The target is a BON domain-containing protein from Devosia pacifica.

Target sequence: MRGGQPEKCISSRERAMRDMVMSAVRSKIARDRLRCDQVIISGRPMLTKYRERILRGEFENISLRRSILIADAVGVQIDLQVAA

Starting minibinder: GKLTEEEAVDELEREFKKFKSAGYVKDPIEFALYVLEEAKDDPDEDVEIARVAVRVLKRNGVPKSRIKEAADEFGEMIKSDKLKKALKKAVNS

Predicted complex (target, then binder):
């Protein structure tokens, strides 16, 4: 069944977590002036176009899973805390 | 902002040369496939990248038959009709 425009379907909580992670990633890249060859994802440096998208704050097409992989690559520590 | 297509080709070719020099890819086809693999999750925004990647291959002397072979193999792995069409068009132009 094909309808209207394609949509990215993620929960609002998942989006919020992705945005938190990617905001930290953006800040780390900017603060430390990380080059693409210092951000290794799956054995290869980050492409320039994606580094520039991150610096512009363009996160729409980055899943939470991928944001965690990028965070690991740039050295952003993520600690999950579950409130009781 | 936005790069012209020629500027995008120049930028991607410089990136290929850096990748190859550092040993991340052995040839321009491997580099182009990596670029396309990174784009396939958002093909509506990255249809231009198919044209740009094919132009980098051509600049690096890759024969059209080898470009077509690689594009056909990659096209079988993606679901986006837009990206498939853009890739075929870029190869044949």
């Amino acid at each position: 069944m094909r309808g209207g425009q394609p949509e990215k379907c993620i929960s609002s909580r998942e989006r919020a977590m992705r945005d938190m992670v990617m905001s930290a990633v953006r800040s780390k890249i900017a603060r430390d002036r990380l080059r693409c060859d210092q951000v290794i994802i799956s054995g290869r440096p980050m492409l320039t176009k994606y580094r520039e998208r991150i610096l512009r704050g363009e996160f729409e097409n980055i899943s939470l899973r991928r944001s965690i992989l990028i965070a690991d690559a740039v050295g952003v520590q993520i600690d999950l805390q579950v409130a009781a | 902002g936005k790069l012209t297509e020629e500027e995008a080709v120049d930028e991607l070719e410089r990136e290929f040369k850096k990748f190859k020099s550092a040993g991340y890819v052995k040839d321009p086809i491997e580099f182009a496939l990596y670029v396309l693999e990174e784009a396939k999750d958002d093909p509506d925004e990255d249809v231009e990248i198919a044209r740009v990647a094919v132009r980098v291959l051509k600049r690096n002397g890759v024969p059209k038959s080898r470009i077509k072979e690689a594009a056909d193999e990659f096209g079988e792995m993606i679901k986006s009709d837009k990206l498939k069409k853009a890739l075929k068009k870029a190869v044949n132009s």

All structures and changes in binding here are computed predictions, not measurements.

## Variant 1

Q: Does V25→T/A39→E in the binder improve predicted binding, or is it a liability?

A: It's a liability. V25 only grazes target R44, and A39 target Y50, yet the variant has no reliable docking. A charged side chain may fit poorly beside Y50, though either edit could be responsible.

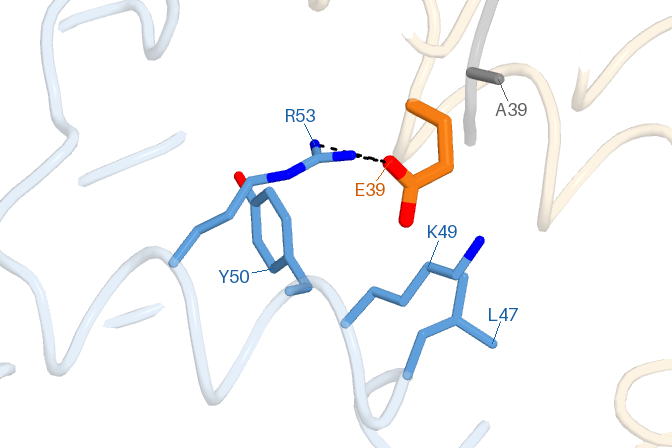
A39→E near target L47, K49, Y50 and R53, with the old side chain gray, the new one orange and target residues blue. Each close-up shows one of several predicted models, with close polar atoms joined by dashes; some don't hold up in repeat predictions, and the text doesn't count them.

## Variant 2

Q: If you try Y24→R, what outcome for binding do you anticipate?

A: A predicted decline. Loop residue Y24 lies against target I40, R44 and P45, and its backbone hydrogen-bonds to R44. Arginine leaves the binder's placement uncertain, perhaps because it replaces ring packing with a positive charge beside R44.

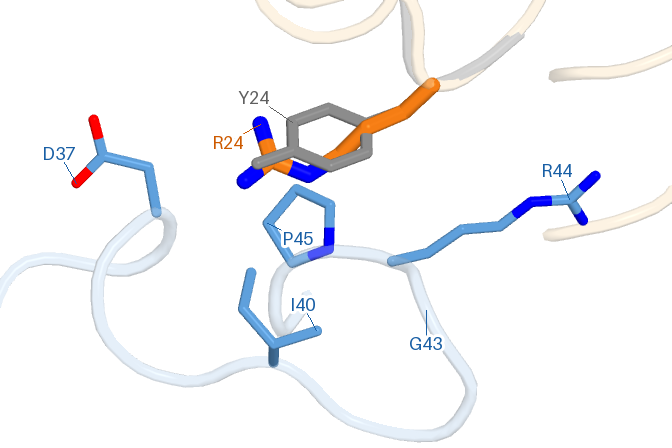
Y24→R, overlaid on the earlier pose, near target I40, R44 and P45.

## Variant 3

Q: Does K82→R weaken or strengthen predicted binding?

A: It strengthens it, giving a new working design. In helix 5, K82 has no lasting contact, while arginine brushes target Q5. Binder E30 gains packing against target R44, but binder E38 and D41 lose backbone hydrogen bonds. These shifts don't clearly explain the gain.

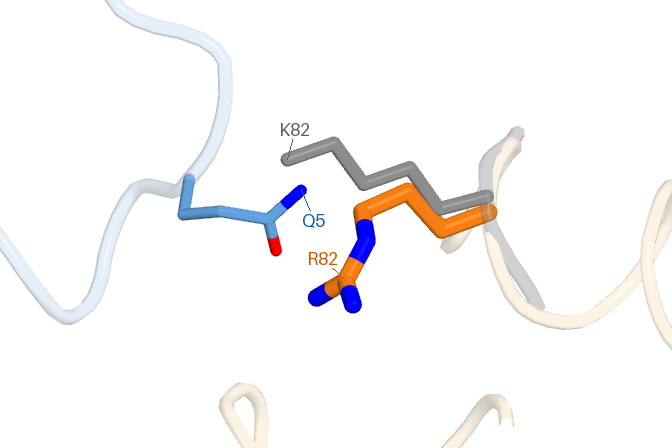
K82→R near target Q5, with the old binder overlaid on the new pose.

## Variant 4

Q: Does F19→G leave predicted binding intact?

A: No, it impairs it severely. F19 in helix 1 rests on target P45 and L47, and no convincing complex forms without it. Glycine probably empties this hydrophobic contact and may loosen the helix.

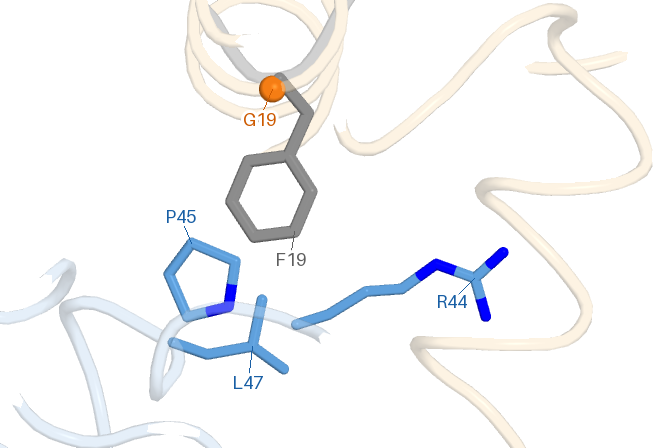
F19→G, overlaid on the earlier pose, near target R44, P45 and L47.

## Variant 5

Q: What's the likely effect of Y34→A/A39→L?

A: A large predicted loss, with no dependable placement. In helix 2, Y34 packs against target R44 and L47 and hydrogen-bonds to the backbone of target P45. Losing its ring and hydroxyl is a plausible cause, but leucine might also crowd target Y50.

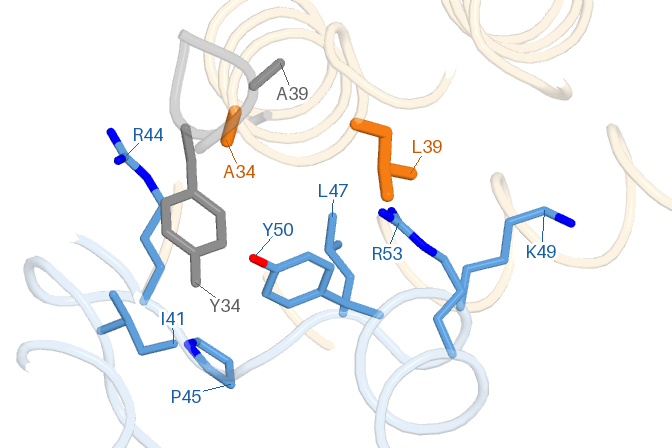
Y34→A/A39→L near target R44, P45, L47 and Y50.

## Variant 6

Q: Does D42→K/R82→A improve predicted binding, or is it a liability?

A: It's a liability, and docking becomes uncertain. Loop residue D42 forms a salt bridge with target R53 and touches target N61, so lysine may be repelled. The previously helpful R82 disappears too, and the effects can't be separated.

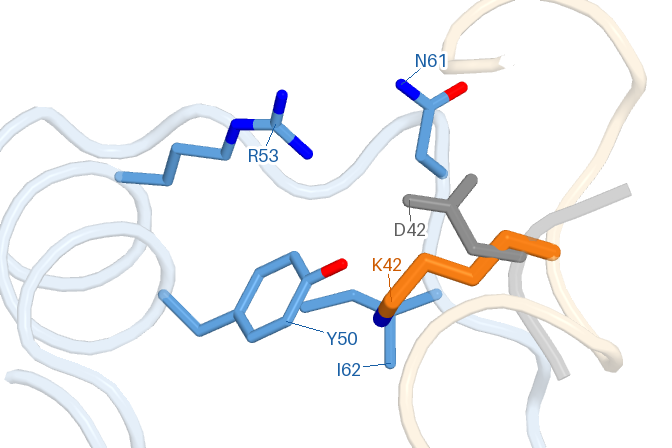
D42→K near target Y50, R53, N61 and I62.

## Variant 7

Q: What would you anticipate for binding after E30→I/D44→Y?

A: A steep predicted decline, with no trustworthy pose. Isoleucine cannot keep the salt bridge from E30 in helix 2 to target R44. That may be the cause, although tyrosine also adds bulk where loop residue D44 skims target N61.

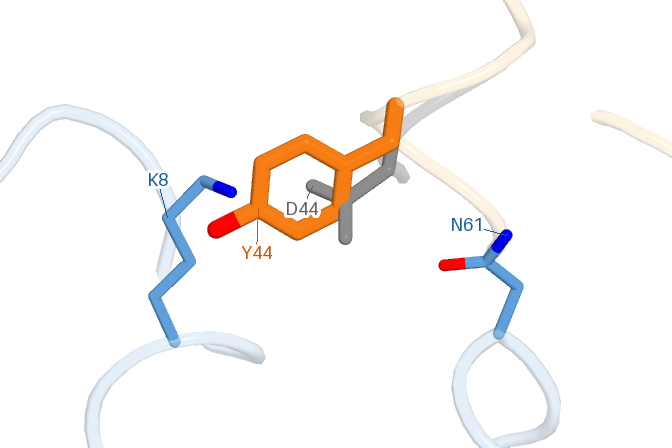
D44→Y, overlaid on the earlier pose, near target K8 and N61.

## Variant 8

Q: Does F19→Y/Y24→L weaken or strengthen modelled binding?

A: It weakens it greatly. Both original rings sit against target P45, and the variant finds no clear binding position. A hydroxyl in a hydrophobic spot, the loss of the ring at 24, or both could be responsible.

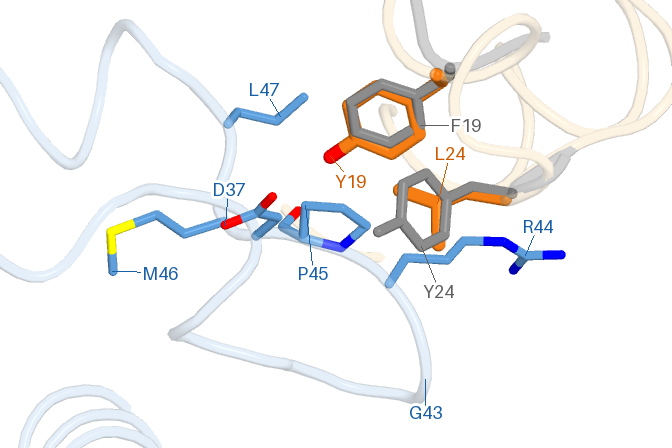
F19→Y/Y24→L, overlaid on the earlier pose, near target R44, P45 and L47.

## Variant 9

Q: Does D42→E/E45→P leave predicted binding intact?

A: Yes, and it improves it, so both edits join the working design. These loop positions give up their salt bridges to target R53; E42 still packs against target N61, which the proline just grazes. The contacts don't explain the gain, though proline may stiffen the loop.

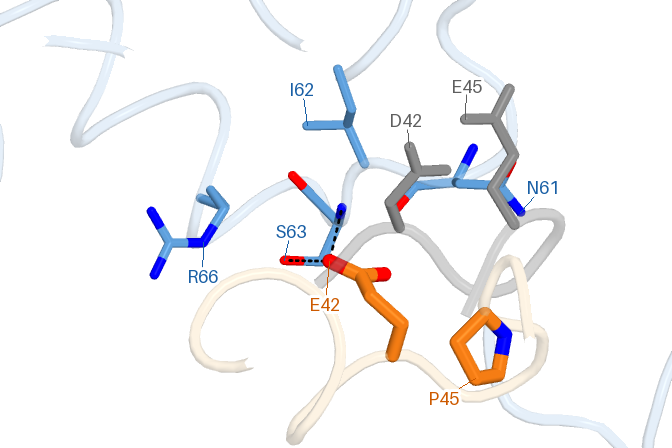
D42→E/E45→P near target N61, I62 and S63, with the old binder overlaid on the new pose.

## Variant 10

Q: What's the likely effect of Y24→W/F31→M/Y34→F/E37→N?

A: A predicted loss. W24 adds contact with target I40 and G43, but M31 nearly loses target L47, and N37 drops a faint contact with target R66. F34 keeps its packing but lacks the hydroxyl that bonds to the target backbone at R44 and P45. Together, the helix 2 losses may outweigh the added contact.

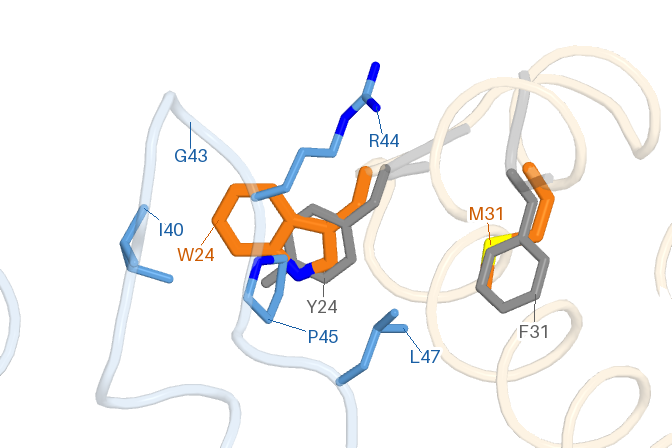
Y24→W/F31→M near target I40, G43, R44, P45 and L47.

## Variant 11

Q: Does P43→L improve predicted binding, or is it a liability?

A: It improves it greatly and is carried forward. The loop proline makes no lasting contact, whereas leucine nestles against target I10, N61, I62 and S63 and forms a backbone-to-backbone hydrogen bond with N61. Its hydrophobic reach probably helps, as may the backbone NH that proline lacks.

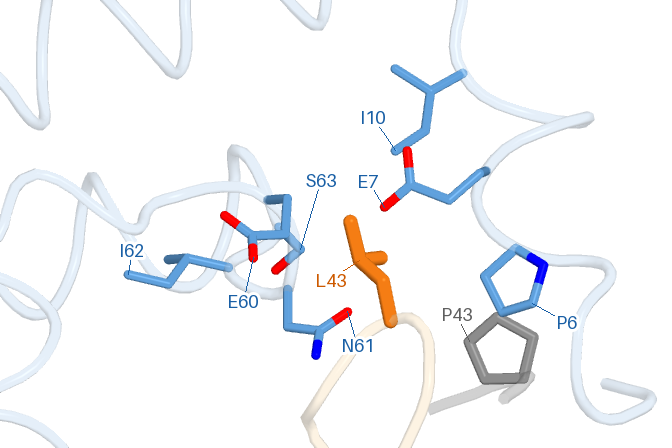
P43→L near target I10, N61, I62 and S63, with the old binder overlaid on the new pose.

## Variant 12

Q: If you try F19→W, what outcome do you anticipate?

A: A decline in predicted binding. Tryptophan keeps contact with target P45 and L47 and adds R44. However, binder Y24 stops packing against R44, and binder Y34 loses its hydrogen bond to target P45, suggesting that the larger ring displaces its neighbours.

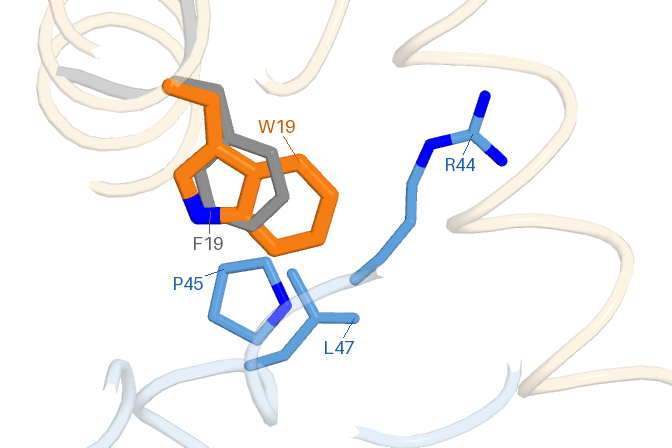
F19→W near target R44, P45 and L47.

## Variant 13

Q: Does E15→D/E38→I/E42→D/K84→I weaken or strengthen predicted binding?

A: It strengthens it, and all four edits enter the working design. D15 in helix 1 preserves packing against target L47 and T48 and hydrogen bonds to T48. I38 in helix 2 keeps target Y50 but loses L47 and the salt bridge to R66. D42 trades target Y50 for N61 while still pairing with R53, and position 84 stays off the interface. Binder D46 gains a salt bridge to target K49. No single edit can take the credit.

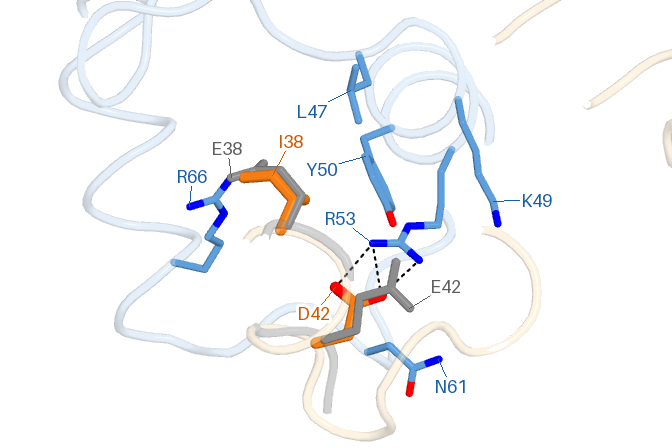
E38→I/E42→D near target L47, Y50, R53, N61 and R66.

## Variant 14

Q: Does N92→E leave predicted binding intact?

A: Yes, essentially untouched, probably because neither side chain at this helix 5 position steadily contacts the target. The working design keeps N92.

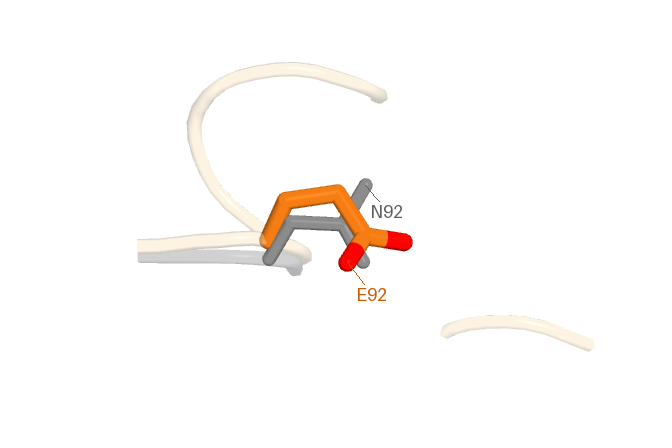
N92→E, with no target residue close enough to draw.

## Variant 15

Q: What's the likely effect of E11→G/F19→L/E30→F/K79→Q?

A: A large predicted loss, leaving no credible docking. The edits remove E11's side chain from target T48, F19's ring from target P45 and L47, and E30's charge from target R44. Any of these could matter, while loop residue K79 only skims target G4 and Q5.

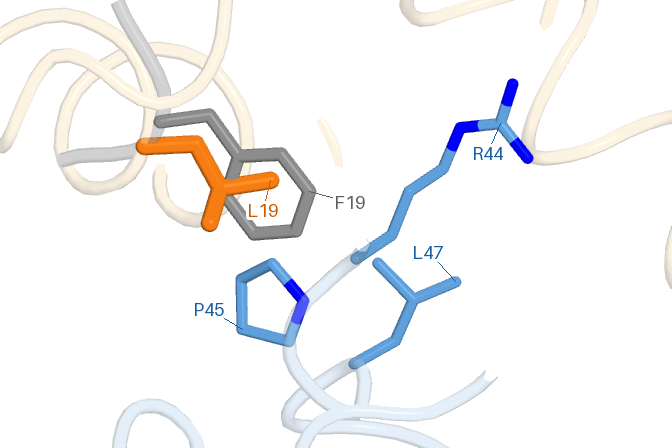
F19→L near target R44, P45 and L47.

## Variant 16

Q: Does L43→P improve predicted binding, or is it a liability?

A: It's a liability, so L43 stays. Proline still meets target N61, I62 and S63, but loses packing against target K8 and I10 and backbone hydrogen bonds with K8 and N61. This suggests that both leucine's side chain and its backbone contribute.

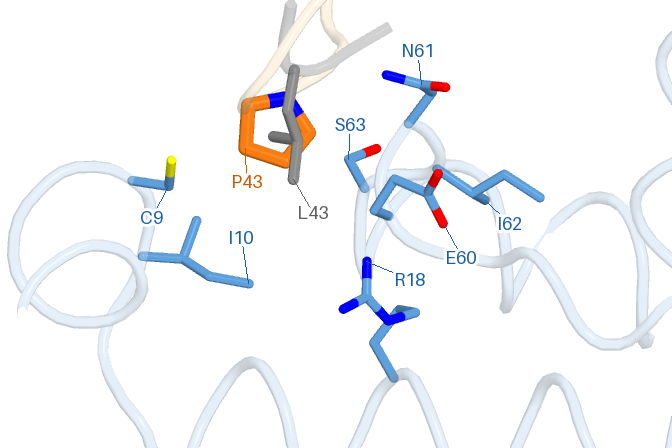
L43→P near target I10, N61, I62 and S63.

## What the target wants

The best design is variant 13, predicted to bind far better than the start. It carries E15→D/E38→I/P43→L/E45→P/K82→R/K84→I.

Final sequence: GKLTEEEAVDELERDFKKFKSAGYVKDPIEFALYVLEIAKDDLDPDVEIARVAVRVLKRNGVPKSRIKEAADEFGEMIKSDRLIKALKKAVNS

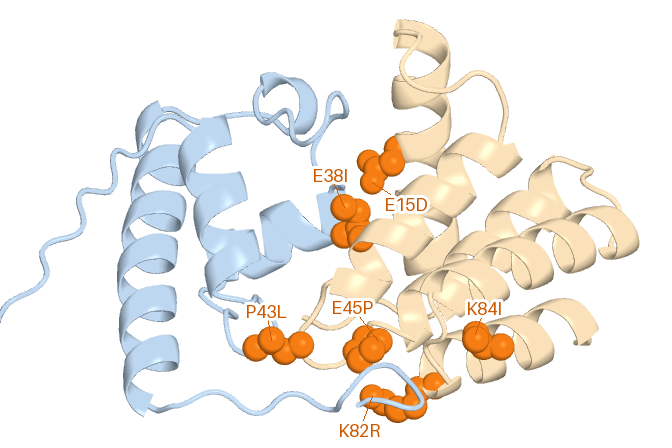
The final complex, with the target pale blue, the binder pale orange and side chains that differ from the start as orange spheres.

The predictions favor an aromatic cluster of binder F19, Y24, F31 and Y34 around target R44, P45 and L47, with Y34's hydroxyl reaching the target backbone. They also favor leucine at binder position 43, against target I10 and N61 to S63, which gives the clearest gain from a single edit.

Around these patches, the favored design places D15 for hydrogen bonding to target T48 and hydrophobic I38 against target Y50. Binder acids meet the target's positive charges: E30 with R44, D41 with R65 and R66, D42 with R53, and D46 with K49. Arginine is preferred to lysine at binder position 82, for unclear reasons.

In the binder, the predictions argue against shrinking or enlarging F19, arginine at 24 and proline at 43. Less certainly, because the evidence comes from combined edits, they disfavor replacing Y34, removing E30's charge, reversing the charge at 42 and enlarging A39.